Client: The target is the PaaX family transcriptional regulator C-terminal domain-containing protein from Actinomycetes.

Target sequence: MQAGQARRVDPAGSAGEERDLIAQAWDLAAIRPLFTDFVERFAGLDPATDEDAFVARLRMVHAWRLVFDRDPRLPVEFLPPDWPGTAATDLFIDNWLTWYEAADRWWRGLCAG

Starting nanobody: QVKLEESGGGLVQAGGSLRLSCAASGSVDEILLMGWFRQAPGKEREFVADISIARGRTYYADSVKGRFTIYRDNYKNTVYLQMNSLKPEDTAVYYCNALEMRIVRDYWGQGTQVTVSS

Predicted complex (target, then binder):
């Protein structure tokens, strides 16, 4: 299901209406800060302990779920240059993989009892 | 739901090569990462290699860098692990893994045995 199916109509018509329509259908200006805030929040984190890695991973997943439903998932050629969704996705992957072993150790320790 | 089907494991002499395959089916449009983990007897499961499905970016554990190559098919639902210059310490059960992004859930294959004899 594509976000922004509700149409915004400007019945007055004007120069620039067509170039704004795609952005307003998805409201890219409102979506951009969701991704830049994600990057700012999670870049450069270096969890010191296995518990810290587990918690950082949970917080990142929770934040990502809130952003994911707003992502238009347009092909890159239809997005502005430097669209922050790419950076946010790469950061998510980098952190996910970097923190995986520490977080898994903590979880297994809790399950063992 | 994602289902993962692995193949390509077996017995090989040290210095040899194997290619593992993992085919994903089901809700494959939402897969972010596919790749491989391995577990040797008496050891913890460890990361081997991943590939980002949309962008093709690859990630490798230091222990396999330069020897293993991960890649995907054109339809992004099958991932391969080319394992060259195999060593006895590569002996393990290799598990395919997929990370699905809508609910951020891991899916695992049942594993395929790779045995490297000296």
């Amino acid at each position: 299901m594509q976000a922004g199916q509700a149409r915004r109509v400007d019945p007055a018509g004007s120069a620039g209406e067509e170039r704004d329509l795609i952005a307003q259908a998805w409201d890219l200006a409102a979506i951009r800060p969701l991704f830049t805030d994600f990057v700012e929040r999670f870049a450069g984190l270096d969890p010191a302990t296995d518990e810290d890695a587990f918690v950082a991973r949970l917080r990142m997943v929770h934040a990502w779920r809130l952003v994911f439903d707003r992502d238009p998932r347009l092909p890159v050629e239809f997005l502005p240059p430097d669209w922050p969704g790419t950076a946010a996705t790469d950061l998510f992957i980098d952190n996910w993989l970097t923190w995986y072993e520490a977080a898994d150790r903590w979880w297994r320790g809790l399950c063992a009892g | 739901q994602v289902k993962l089907e692995e193949s390509g494991g077996g017995l090989v002499q040290a210095g040899g090569s194997l290619r593992l395959s993992c085919a994903a089916s089901g809700s494959v449009d939402e897969i972010l990462l596919m790749g491989w983990f391995r577990q040797a007897p008496g050891k913890e499961r460890e990361f081997v290699a991943d590939i980002s499905i949309a962008r093709g970016r690859t990630y490798y554990a230091d222990s396999v860098k330069g020897r293993f190559t991960i890649y995907r098919d054109n339809y992004k639902n099958t991932v391969y692990l080319q394992m060259n210059s195999l060593k006895p310490e590569d002996t393990a059960v290799y598990y395919c893994n997929a990370l699905e992004m809508r609910i951020v859930r891991d899916y695992w294959g049942q594993g395929t045995q790779v045995t490297v004899s000296s």

Consultant: Every structure and binding outcome we discuss is computed, not measured.

Client: Numbering sequentially along each chain, does changing the binder's valine 104 to glutamate make it bind more tightly?

Consultant: No, less tightly, by prediction. This puts a charge in the CDR3 loop, but neither version has a reliable pose to explain the loss. The starting design remains our template, the best so far.

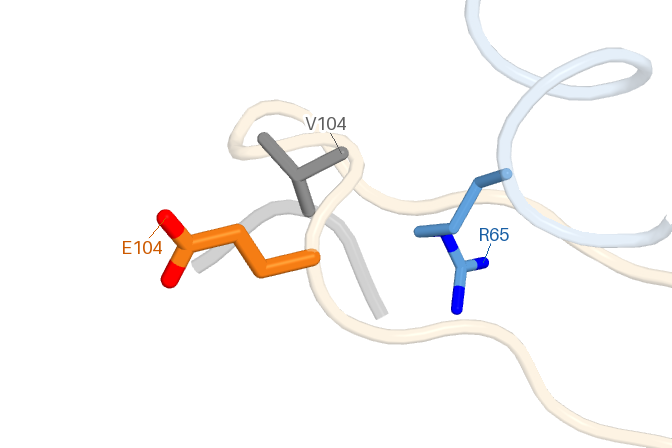
Valine 104 to glutamate, with the old binder overlaid on the new pose, the old side chain gray, the new orange and target Arg65 blue. In every panel, a dashed line is a polar contact in that particular model; only those that persist from model to model count as bonds in the text.

Client: Does leucine 33 to isoleucine make it a weaker binder?

Consultant: Yes, it is predicted to be weaker. This CDR1 side chain now branches nearer the backbone, but with both poses uncertain, I cannot say why that matters.

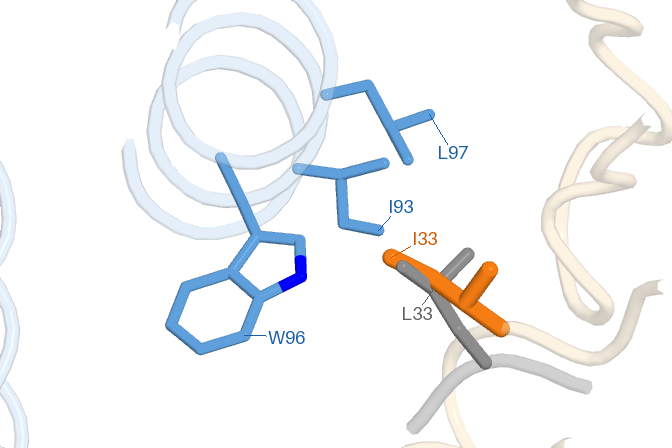
Leucine 33 to isoleucine, with target Ile93, Trp96 and Leu97.

Client: Would you expect tyrosine 59 to methionine to destabilise the complex?

Consultant: Yes, it is likely destabilised. CDR2 trades an aromatic ring for a flexible chain, though again there are no trustworthy contacts to compare.

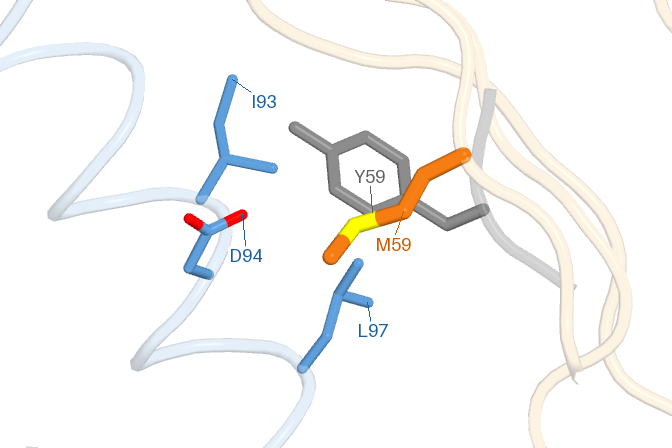
Tyrosine 59 to methionine, with target Ile93, Asp94 and Leu97.

Client: Is the arginine 55 to lysine mutant better, worse or the same as the template?

Consultant: Worse, as modelled. This CDR2 position stays positive, and neither version settles on the target clearly enough to reveal a cause.

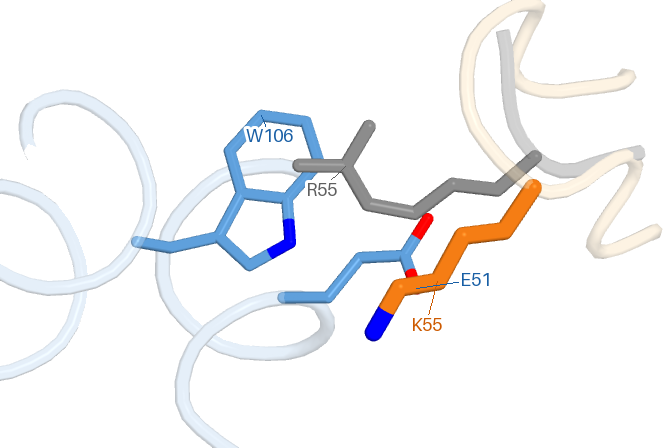
Arginine 55 to lysine, with the old binder overlaid on the new pose and target Glu51 and Trp106 drawn.

Client: Does aspartate 50 to arginine improve binding?

Consultant: Yes, predicted binding improves, and this mutant becomes the template. A well-defined pose emerges, with Arg50 in CDR2 resting against target Leu97. Arginine's long stem may suit that hydrophobic neighbour, or the benefit may come from removing aspartate's negative charge.

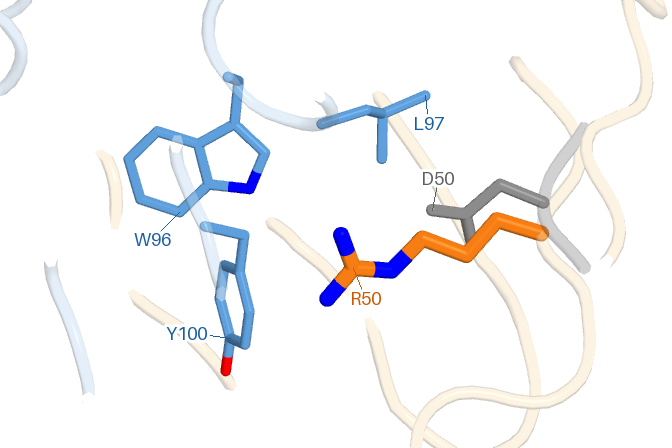
Aspartate 50 to arginine, with target Trp96, Leu97 and Tyr100.

Client: Does a mutant with arginine 50 to valine and valine 104 to leucine bind more tightly than this template?

Consultant: No, it is expected to bind less tightly. In the template, Arg50 meets target Leu97, and Val104 nestles against target Val61, Phe92 and Trp96; the mutant has no dependable pose. Leucine may crowd that cluster, but either edit could be responsible.

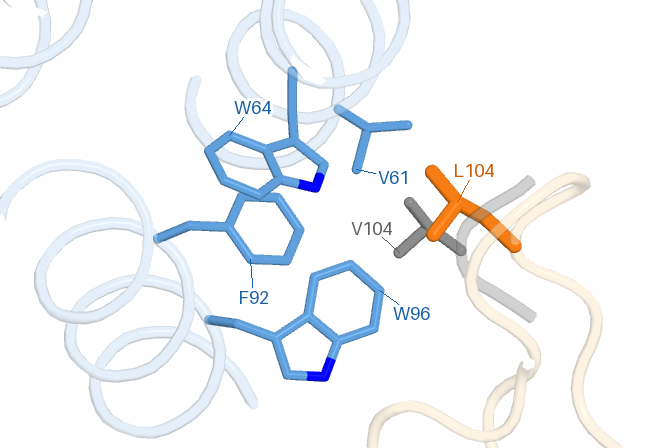
Valine 104 to leucine, with target Val61, Trp64, Phe92 and Trp96.

Client: Does methionine 101 to serine weaken the binder?

Consultant: Yes, computed binding is weaker. Met101 in CDR3 lies against target Phe68, and with serine the pose becomes uncertain. A small polar side chain probably cannot cover that ring as methionine does.

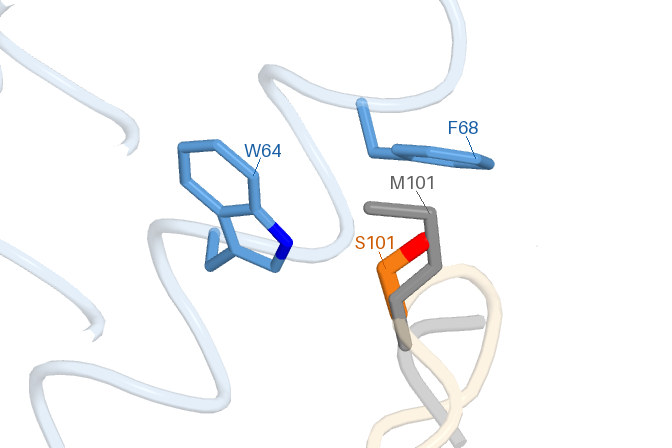
Methionine 101 to serine, with target Trp64 and Phe68.

Client: Would arginine 57 to tyrosine with aspartate 106 to tyrosine destabilise the complex?

Consultant: Yes, it is likely greatly destabilised. The template's Arg57, in CDR2, forms salt bridges with target Asp90 and Asp94, while Asp106 in CDR3 only grazes target Trp96 and Tyr100. The mutant cannot be placed reliably. Losing those bridges is a plausible cause, though the edits' effects cannot be separated.

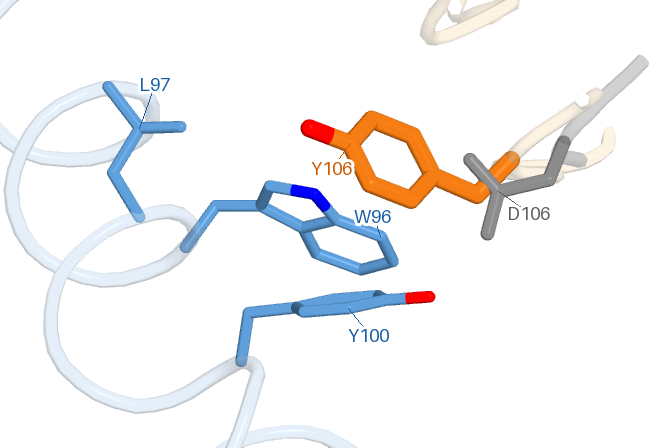
Aspartate 106 to tyrosine, with target Trp96, Leu97 and Tyr100.

Client: Is aspartate 106 to glutamate better, worse or the same for binding?

Consultant: Far better, by prediction, so it joins Arg50 in the template. Where aspartate hardly reaches, Glu106 sits against target Trp96 and Tyr100 and hydrogen-bonds to Tyr100. The charge is unchanged, so the extra methylene's reach probably explains the gain.

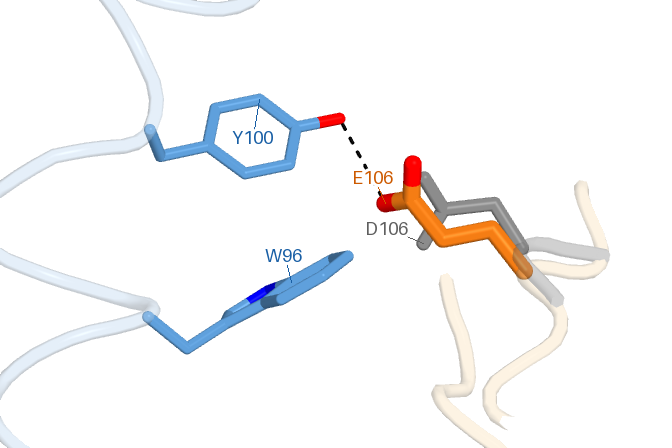
Aspartate 106 to glutamate, with target Trp96 and Tyr100.

Client: Does arginine 50 to aspartate with glutamate 106 to serine improve binding?

Consultant: No, it makes predicted binding much worse, and no clear pose remains. Aspartate returns to the position facing target Leu97, and serine is probably too short to reproduce glutamate's contacts with target Trp96 and Tyr100. Both may contribute.

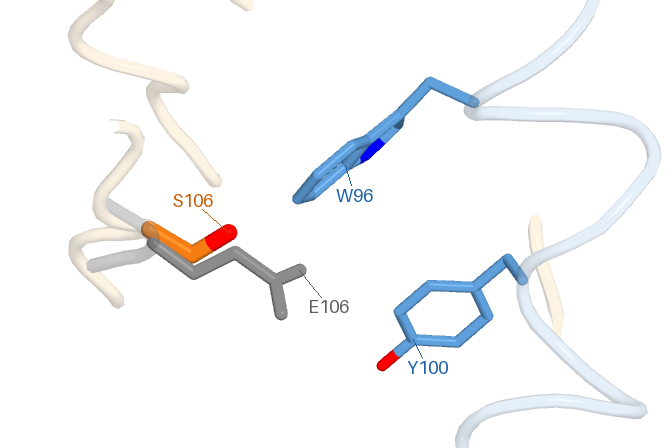
Glutamate 106 to serine, with target Trp96 and Tyr100.

Client: Does the leucine 99 to glycine mutant bind more tightly than the template?

Consultant: No, far less tightly, as modelled. Leu99 in CDR3 leans on target Trp96, whereas the mutant's placement is unresolved. Glycine removes the hydrophobic side chain and may also loosen the loop.

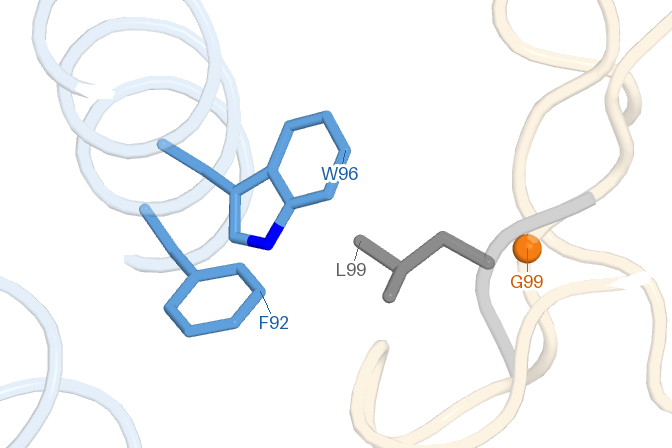
Leucine 99 to glycine, with target Phe92 and Trp96.

Client: Do arginine 50 to alanine and arginine 102 to lysine make a weaker binder?

Consultant: No, a stronger one is predicted, and both edits enter the template. Ala50 only brushes target Leu97, but binder Leu33 and Phe47 now close against it, and binder Glu44 gains a salt bridge with target Arg105. In CDR3, Lys102 keeps arginine's contact with target Phe68, while losing both a salt bridge to target Asp69 and a close approach to the target's positive Arg73.

Alanine may make room for its neighbours, and lysine may ease repulsion, but neither can be credited alone. It also suggests that the earlier gain at position 50 owes more to losing aspartate than to adding arginine.

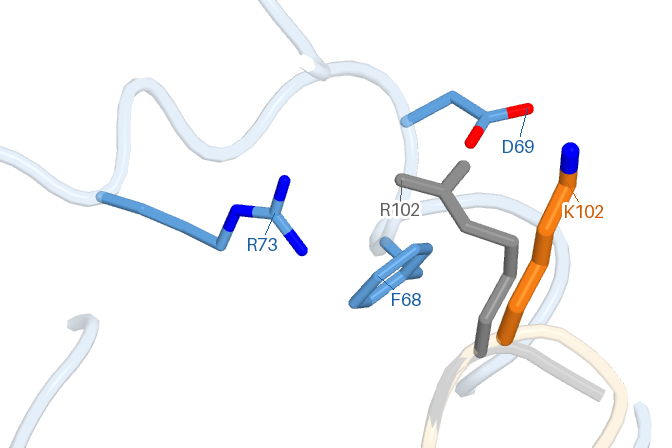
Arginine 102 to lysine, with target Phe68, Asp69 and Arg73.

Client: Would you expect glutamate 100 to aspartate to destabilise the complex?

Consultant: No, stability likely stays about the same. Neither residue at this CDR3 position makes lasting contact with the target, which may be why length matters little. The template keeps Glu100.

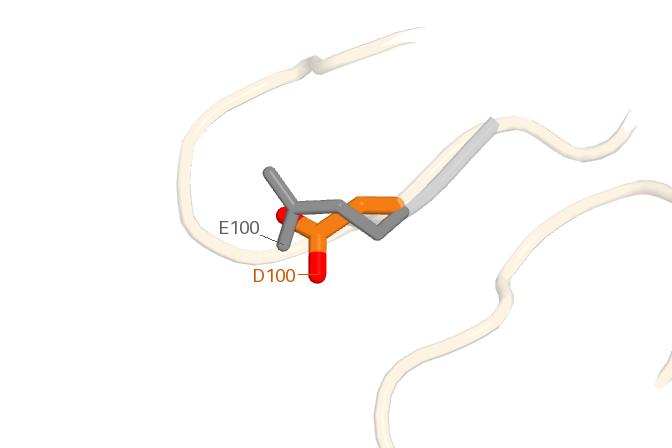
Glutamate 100 to aspartate, with no target residue near enough to draw.

Client: Is changing the binder's arginine 105 to glutamate better, worse or the same?

Consultant: About the same, by prediction, so the template stands. Neither side chain at this CDR3 position engages the target steadily. Binder Arg45 gains a salt bridge with target Asp104, without evident benefit.

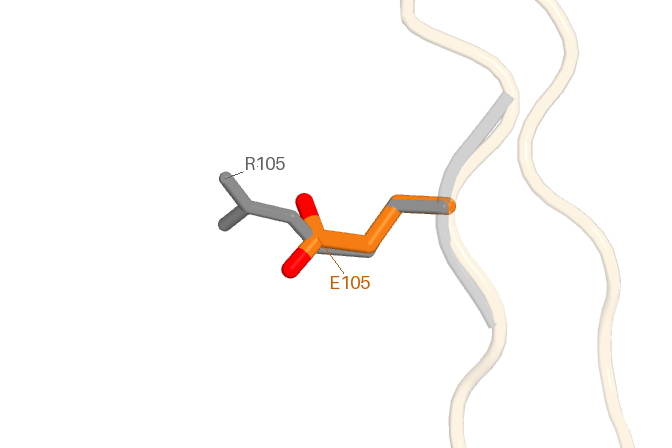
Arginine 105 to glutamate, with no target residue close enough to show.

Client: Does tyrosine 59 to valine with glutamate 106 to methionine improve binding?

Consultant: No, computed binding is far worse. Tyr59 covers target Ile93 and Leu97, whereas valine reaches only Leu97. Met106 still lies against target Trp96 and Tyr100 but lacks the hydrogen bond, and binder Arg57 loses its bridge to target Asp90. New contacts, binder Arg45 with target Asp104 and binder Ala50 with target Leu97, apparently cannot compensate. Either edit could dominate.

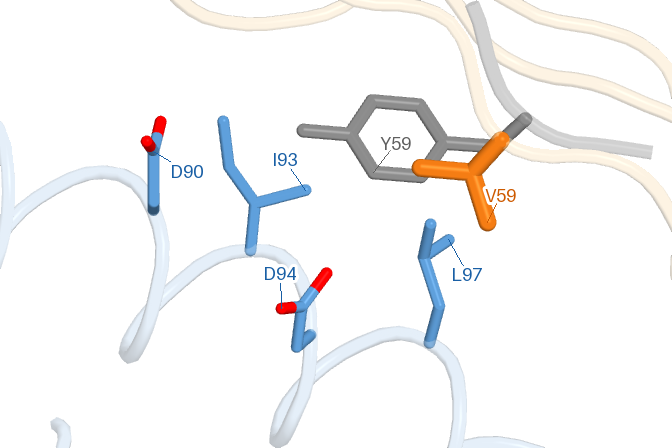
Tyrosine 59 to valine, with target Asp90, Ile93, Asp94 and Leu97.

Client: Does the leucine 99 to valine mutant bind more tightly?

Consultant: No, about as tightly, as modelled, so Leu99 stays. Valine preserves the contact with target Trp96, and binder Val104 picks up target Trp64. Taken with the glycine result, this suggests position 99 needs a hydrophobic side chain but allows some variation in size.

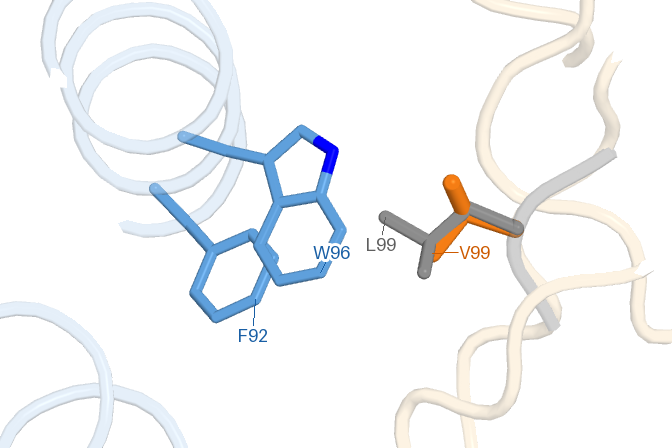
Leucine 99 to valine, with target Phe92 and Trp96.

Client: Which design is best overall?

Consultant: The one carrying aspartate 50 to alanine, arginine 102 to lysine and aspartate 106 to glutamate. It is predicted to bind far better than the starting design, with a confidently modelled interface.

Final sequence: QVKLEESGGGLVQAGGSLRLSCAASGSVDEILLMGWFRQAPGKEREFVAAISIARGRTYYADSVKGRFTIYRDNYKNTVYLQMNSLKPEDTAVYYCNALEMKIVREYWGQGTQVTVSS

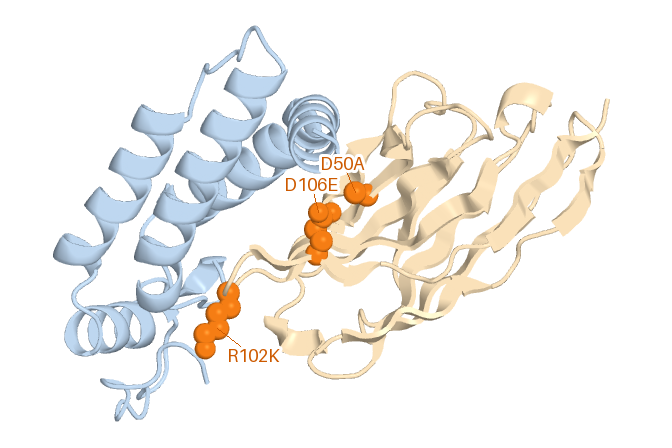
The whole final complex, with the target pale blue, the binder pale orange and side chains that differ from the start as orange spheres.

Client: What does this target want from a binder?

Consultant: The predictions favor hydrophobic cover for its helices. Binder Leu32, Leu33, Phe47 and Tyr59 spread over target Phe92, Ile93 and Leu97. Binder Leu99 and Val104 meet target Trp96, framework Phe37 and Trp108 meet target Tyr100, and binder Met101 and Lys102 meet target Phe68. The CDR3 backbone also hydrogen-bonds to target Trp64 and Arg65.

They favor complementary charges too: binder Arg55 and Arg57 at the target's Asp90 and Asp94 patch, binder Glu30 at target Arg73, and binder Glu44 at target Arg105 and Arg108. Many of these contacts are never probed by an isolated edit.

On the binder, the clearest preference is glutamate at 106, long enough to pack and able to hydrogen-bond. Alanine at 50 is favored alongside lysine at 102, while 100 and 105 tolerate the edits tried. The predictions argue against aspartate at 50, glycine at 99 and serine at 101, and, less certainly, against replacing Arg57 or Tyr59 or putting charge or extra bulk at 104.